Mutating a minibinder against D-alanine--poly(phosphoribitol) ligase subunit 2

The target, bacterial D-alanine--poly(phosphoribitol) ligase subunit 2: MTTIHNQIRQYVDDNFLLGARDLQYGNSDSLLDLHILDSTGVLELILFLEQTWGIQVADTEMLPENLDSVDAIAAYVQRKQAIKTAA

The starting minibinder, 92 residues long: MSIKERRAEVRRRRMEKGLIRKESVREVLLKFMRFHRFLERERERKGPGEDKELEDAYGYLKKLLDGLQPAIERIFDPEEIKELYEEFEREN

Predicted structure:
Amino acid sequence: MTTIHNQIRQYVDDNFLLGARDLQYGNSDSLLDLHILDSTGVLELILFLEQTWGIQVADTEMLPENLDSVDAIAAYVQRKQAIKTAA
Amino acid sequence: MSIKERRAEVRRRRMEKGLIRKESVREVLLKFMRFHRFLERERERKGPGEDKELEDAYGYLKKLLDGLQPAIERIFDPEEIKELYEEFEREN
């Protein structure tokens, strides 16, 4: 589990599971299907990603394979950071 | 407390503390609307159900936008909603 995974889980725990640190979910679980996020939560998550890692989430990248699990989000952030650094 | 009830309470607290900025919400909402409109047009062009990846993306964006409708009405007053849609239509 990478540092990015830990940061994403901390954000989810702090903002969407407030006070329920014993609730368990896996890094590959759908955050929408588990009702950890709702539609507003996905919007807030996008803002968090942009502010935390300085990336820009493009319109066409708003897909569940990028945003709907901790694993997906971490991989997406890593890819966006690699593009940013390579430029 | 259930996950649903906890999520509602966190959202309520964030709104009460002014942690959600309207302008930031507006910008991300426009991104959702633009991509949904694009997928909708592609879906009509190719025929509904003909492209599985397109259908999955369309369904995802539709689900998000449908779920956001009550929040939009709470965050923005009717004039702000009108201005949002007018801006969207001018650009898309």

The site centred on a hydrophobic patch of target V42, L43, I46, L47 and M62, bordered by acidic target D38, E44, E50 and D59. Binder helix 2 lay across the patch, helix 3 met target S39 and L63, and the arginine-rich helix 1 reached the target loops around L18 and H35. All structures and binding outcomes here were computed, and none was measured.

Each variant was made from the parent sequence, meaning the best design up to that point. Residues belong to the binder unless assigned to the target.

K31I/L64F replaced a lysine that formed a salt bridge with target E50 and a hydrogen bond to the target V57 backbone, and a leucine resting on target S39 and V42. The pair was predicted to destabilize the complex severely. No reliable binding pose emerged. Isoleucine cannot make either polar bond, and phenylalanine may have crowded its site.

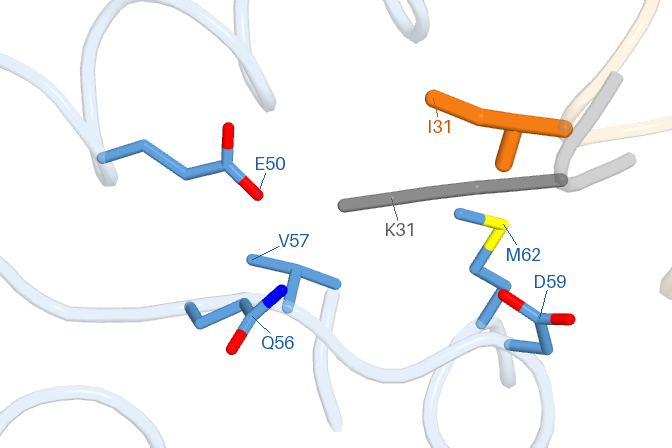
K31I overlaid on the parent's pose near target E50, V57 and D59, with the old side chain gray, the new one orange and target residues blue. Only one of the repeated predictions is pictured each time, with dashes for its possible hydrogen bonds; the text follows the consensus of the predictions, so the two can differ.

In R11H/F32E/Y60I, the old arginine had paired with target D38, the phenylalanine had covered target L43, I46 and M62, and the tyrosine had touched target L32 and M62 to P64. A large destabilization was predicted, and the binder could not be placed with confidence. Putting a charge against the hydrophobic patch was a likely cost, though it was not tested separately.

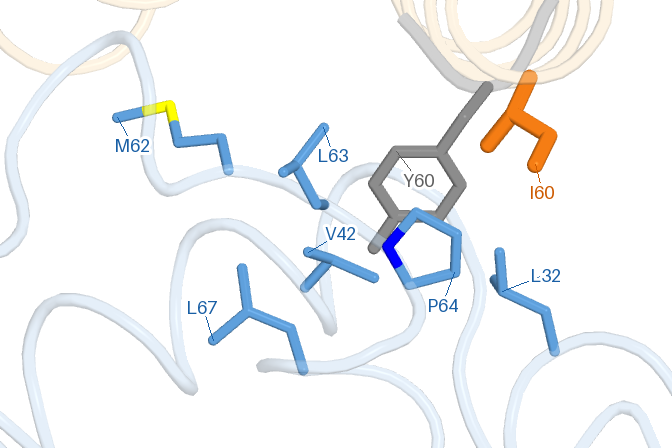
Y60I overlaid on the parent's pose near target L32, M62, L63 and P64.

S24E/K31R/L68A changed the serine beside target L47, the lysine bridging to target E50, and a leucine on target S39, T40 and L43. This was predicted to destabilize the complex. E24 still met target L47, and R31 added a salt bridge to target D59, but A68 no longer reached target L43. Lost packing may have outweighed the extra charge pair.

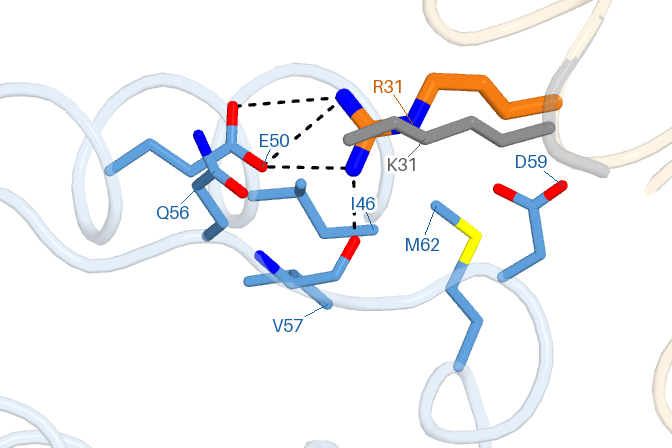
K31R with target E50, V57, D59 and M62.

R7T/L68A shortened the same leucine along with an arginine lying against target H35 and D38. Predicted stability fell sharply. There was no dependable pose to inspect, but trimming two separate contact areas may have left too little support.

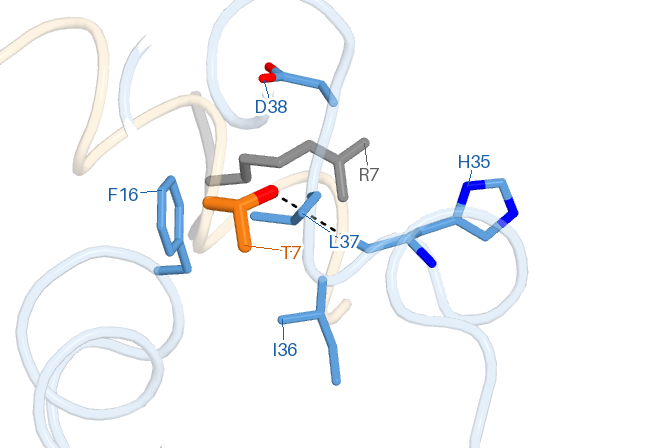
R7T with target F16, H35 and D38.

R14L/P70D removed an arginine bonded to target N15 and E44, and a proline with no lasting target contact. The predicted stability of the complex was essentially unchanged, so the parent sequence stayed. L14 only grazed target N15, while R11 switched its salt bridge from target D38 to target E44, perhaps compensating.

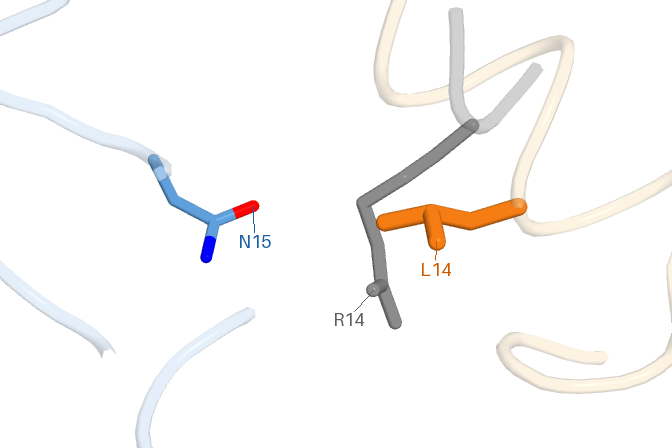
R14L near target N15, with the old binder overlaid on the new pose.

R6E/F35H/L68G altered the residues touching target L17 and A20 (R6), target D59, T60, M62 and L63 (F35), and target S39, T40 and L43 (L68). Together they were predicted to destabilize the complex greatly, leaving no trustworthy pose. Lost hydrophobic surface and a helix-weakening glycine were both plausible causes.

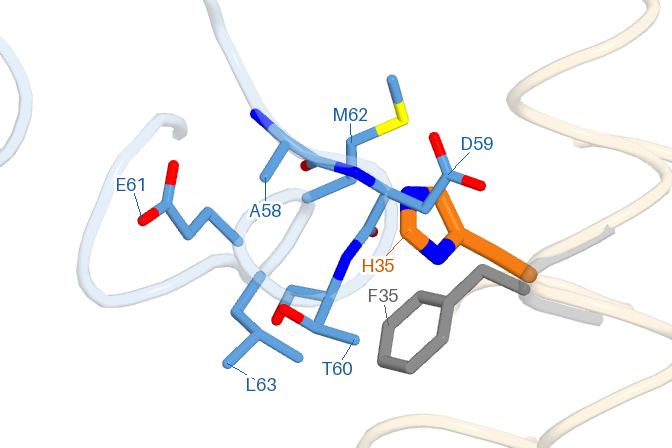
F35H overlaid on the parent's pose near target D59, T60, M62 and L63.

Before R13K/I20T/L64V, R13 rested on target L18, I20 brushed target E44, and L64 contacted target S39 and V42. The prediction was about neutral, and the mutations were not kept. K13 lost its contact and T20 stayed marginal. V64 gave up packing but kept the backbone hydrogen bond to target S39, and F32 picked up target V42, possibly offsetting the loss.

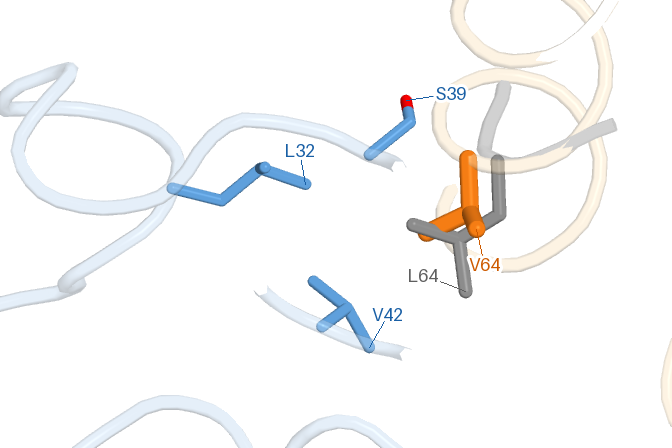
L64V with target L32, S39 and V42.

K31Y/G67N exchanged the lysine paired with target E50 and a glycine just touching target S39. The complex was predicted to be far less stable, with no well-defined pose. Tyrosine cannot supply the salt bridge, and there may have been little room for a side chain at position 67.

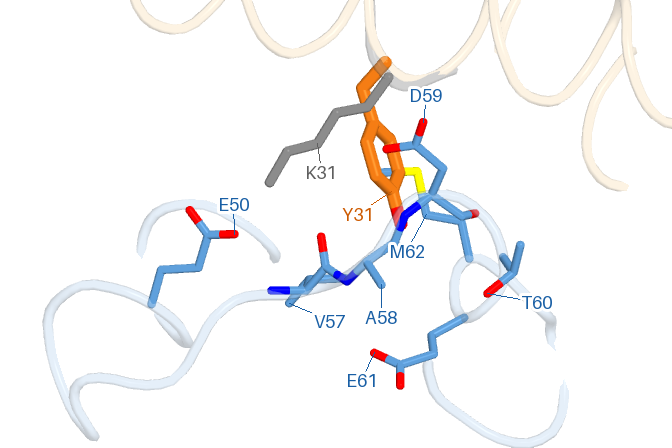
K31Y overlaid on the parent's pose near target E50, V57, D59 and M62.

R14L/M15W again removed the arginine bonded to target N15 and E44, now with a methionine that made no persistent target contact. The variant was predicted to stabilize the complex and became the parent sequence. L14 only skimmed target N15 and W15 found no steady partner, so their own contacts did not explain the gain. Helix 1 may have settled differently, since R6 now met target L18 and R7 bonded to the target F16 backbone.

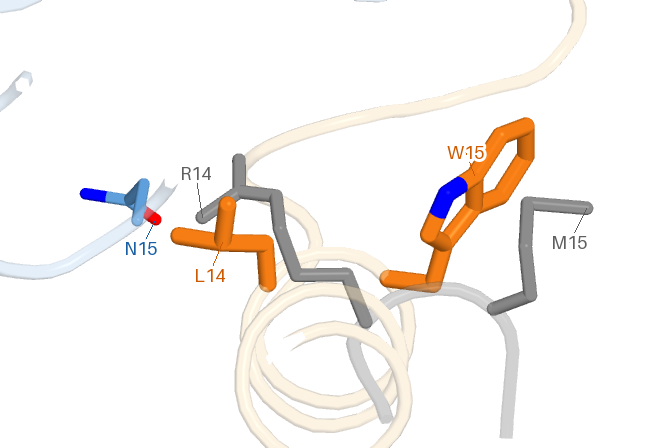
R14L/M15W with target N15, with the old binder overlaid on the new pose.

I3V/V25F changed an isoleucine lightly touching target F16, L17 and L18, and a valine against target L43. Destabilization was predicted. V3 only brushed target L18, F25 remained on target L43, and R7 lost its bond to the target F16 backbone. The larger ring gained no new partner, and either mutation might have shifted helix 1.

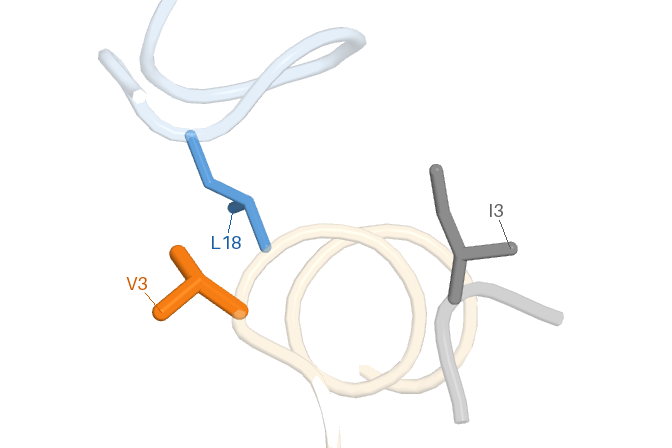
I3V near target L18, with the old binder overlaid on the new pose.

In V10I/F32M/A57K, the old valine had grazed target N15 and L18, the phenylalanine had covered target L43, I46 and M62, and the alanine had scarcely reached target L63. These mutations were predicted to stabilize the complex and were carried forward. I10 now sat against target L18 and K57 against target L63. M32 kept target L43 and M62, and L29 also reached target L43. Longer side chains at the edges and a flexible one in the middle probably improved the fit, though their shares could not be separated.

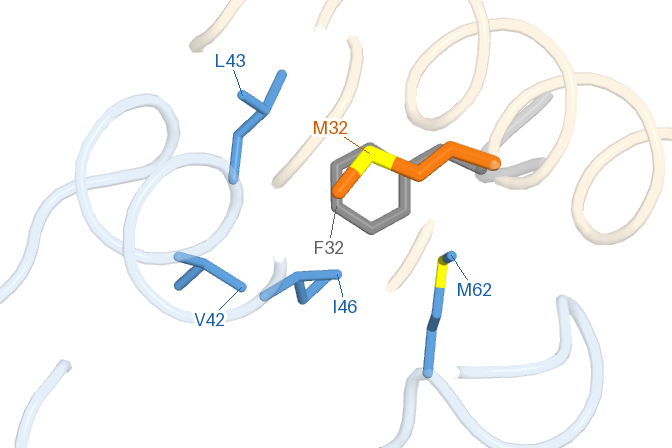
F32M with target V42, L43, I46 and M62.

R7L/L64M replaced an arginine now bonded to the backbone of target F16 and I36, and the leucine on target S39 and V42. The result was a predicted destabilization. M64 added a contact with target L32, but L7 had no steady contact, and V28 and M32 both lost target L43. The leucine side chain's inability to hydrogen bond likely contributed.

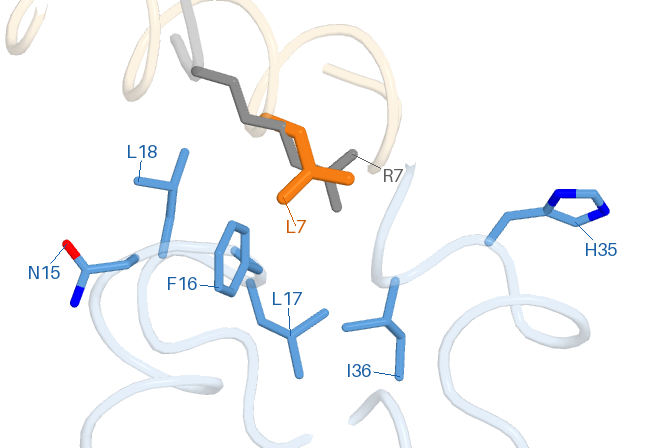
R7L with target F16, L18, H35 and I36.

S24V/G67T put beta-branched residues where serine had brushed target L47 and glycine had brushed target S39. It was predicted to destabilize the complex strongly, and no convincing pose remained. Such side chains favor helices only weakly and add bulk near the backbone, which may have prevented close approach.

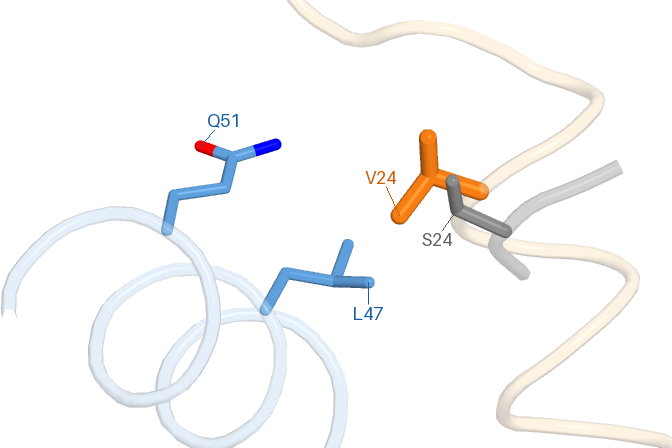
S24V with target L47 and Q51.

R7Q/G18W changed the arginine bonded to target F16 and I36, and a glycine without a steady target contact. Stabilization of the complex was predicted, making this the new parent sequence. Q7 bonded to the target H35 backbone, while W18 lay against target T40, L43 and E44 and hydrogen bonded to that glutamate. An indole offers both a broad nonpolar face and an NH donor, which plausibly suited this border between hydrophobic and acidic surface.

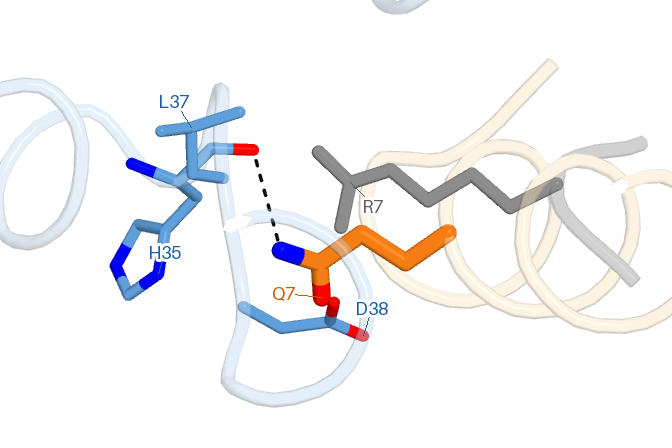
R7Q near target H35, L37 and D38, with the old binder overlaid on the new pose.

Q7R/L64I reverted the glutamine bonded to target H35 and swapped the leucine on target S39 and V42 for its isomer. The pair was predicted to destabilize the complex. R7 kept the backbone bond and added contacts with target H35, and I64 retained the leucine's partners, so the contacts offered no explanation.

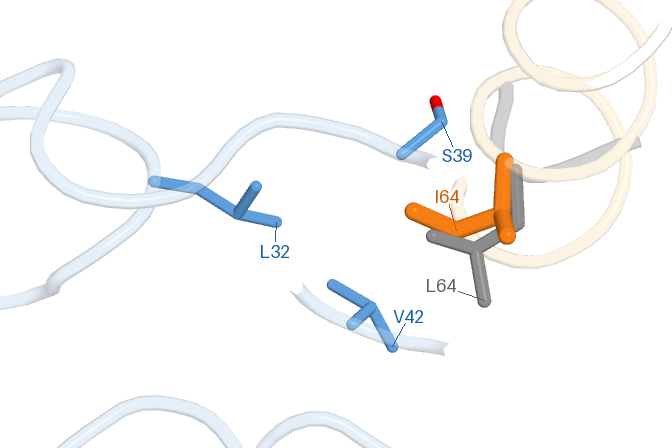
L64I with target L32, S39 and V42.

L14Q/K31R/L61I replaced a leucine by now nestled against target F16, T40 and E44, the lysine paired with target E50, and a leucine skimming target M62 and L63. Predicted stability dropped. R31 preserved the lysine's contacts and I61 stayed peripheral. Q14 bonded to target T40 but left target F16, and Q7 lost its bond to target H35, suggesting that helix 1 was less well seated.

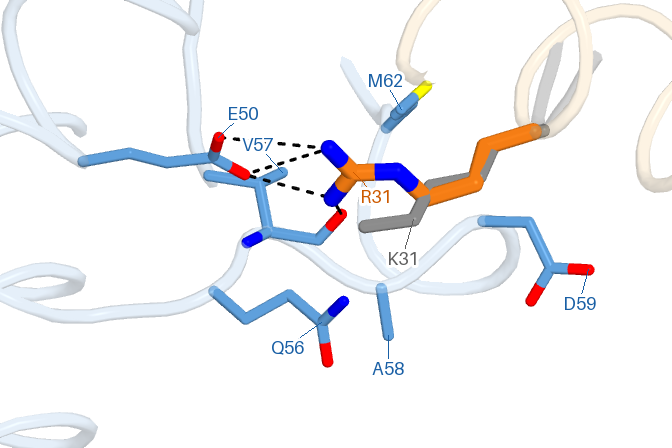
K31R with target E50, V57, D59 and M62.

L14K/W18G changed the leucine on target F16, T40 and E44 and the tryptophan on target T40, L43 and E44. This was predicted to destabilize the complex. K14 bonded to target Y11 and N15 and paired with target E44, but G18 made no steady contact. The new polar bonds apparently could not replace the lost packing.

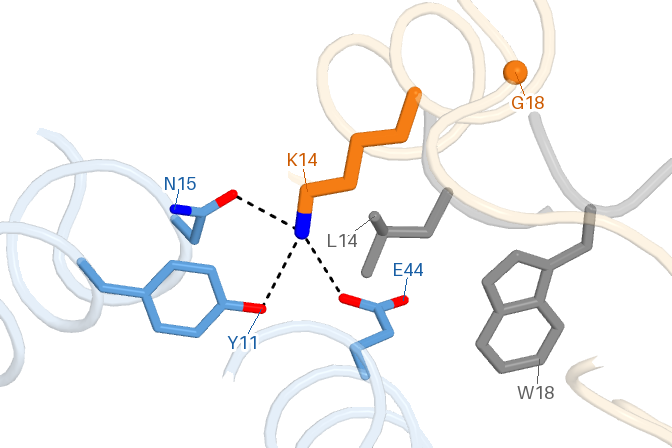
L14K/W18G near target Y11, N15 and E44, with the old binder overlaid on the new pose.

W18G/S24A/K31R removed the same tryptophan, along with the serine near target L47 and the lysine paired with target E50. A less stable complex was predicted. A24 and R31 reproduced the old contacts, whereas G18 kept none and R6 lost target L17 and L18. The missing indole was the likeliest cause, although it was never removed alone.

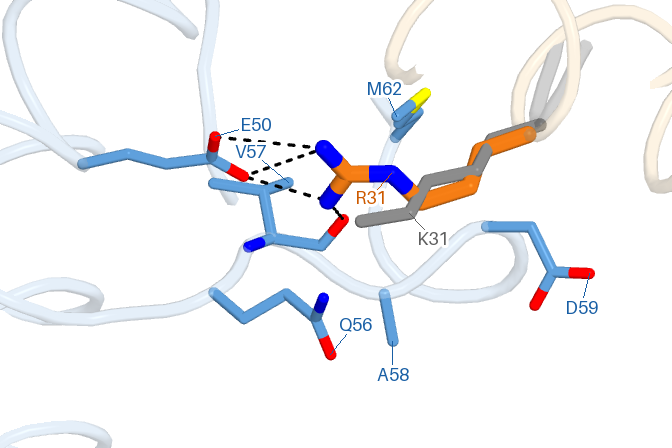
K31R beside target E50, Q56, V57, D59 and M62.

The best design overall carried R7Q/V10I/R14L/M15W/G18W/F32M/A57K and was predicted to form a far more stable complex than the start, with a confidently modelled interface. Its sequence was: MSIKERQAEIRRRLWEKWLIRKESVREVLLKMMRFHRFLERERERKGPGEDKELEDKYGYLKKLLDGLQPAIERIFDPEEIKELYEEFEREN

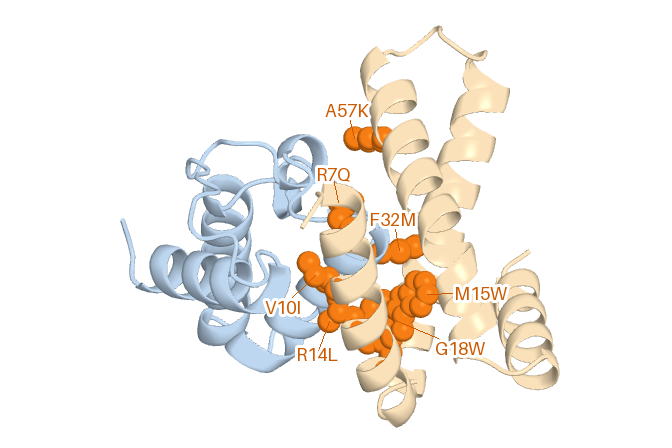
The whole final complex, with the target pale blue, the binder pale orange and side chains that differ from the start as orange spheres.

The predictions favored a binder that surrounded target L43 with nonpolar side chains, here W18, V25, V28, L29, M32 and L68, and covered target L63 with F35, Y60 and K57. Along helix 1, they favored hydrophobic I10 and L14 against target F16, and a hydrogen-bonding glutamine at position 7. Polar anchors lined the rim: K31 to target E50 and V57, R11 to target D38, W18 and R21 to target E44, and the L64 backbone to target S39.

Because mutations always came in groups, the lessons for single positions remain inferences. The predictions disfavored variants that shrank W18 or L68, put a charge at position 32, made L14 polar, placed leucine or threonine at position 7, gave G67 a side chain, or replaced K31, even with arginine. Extra polar bonds generally did not raise predicted stability when hydrophobic packing was lost along the way.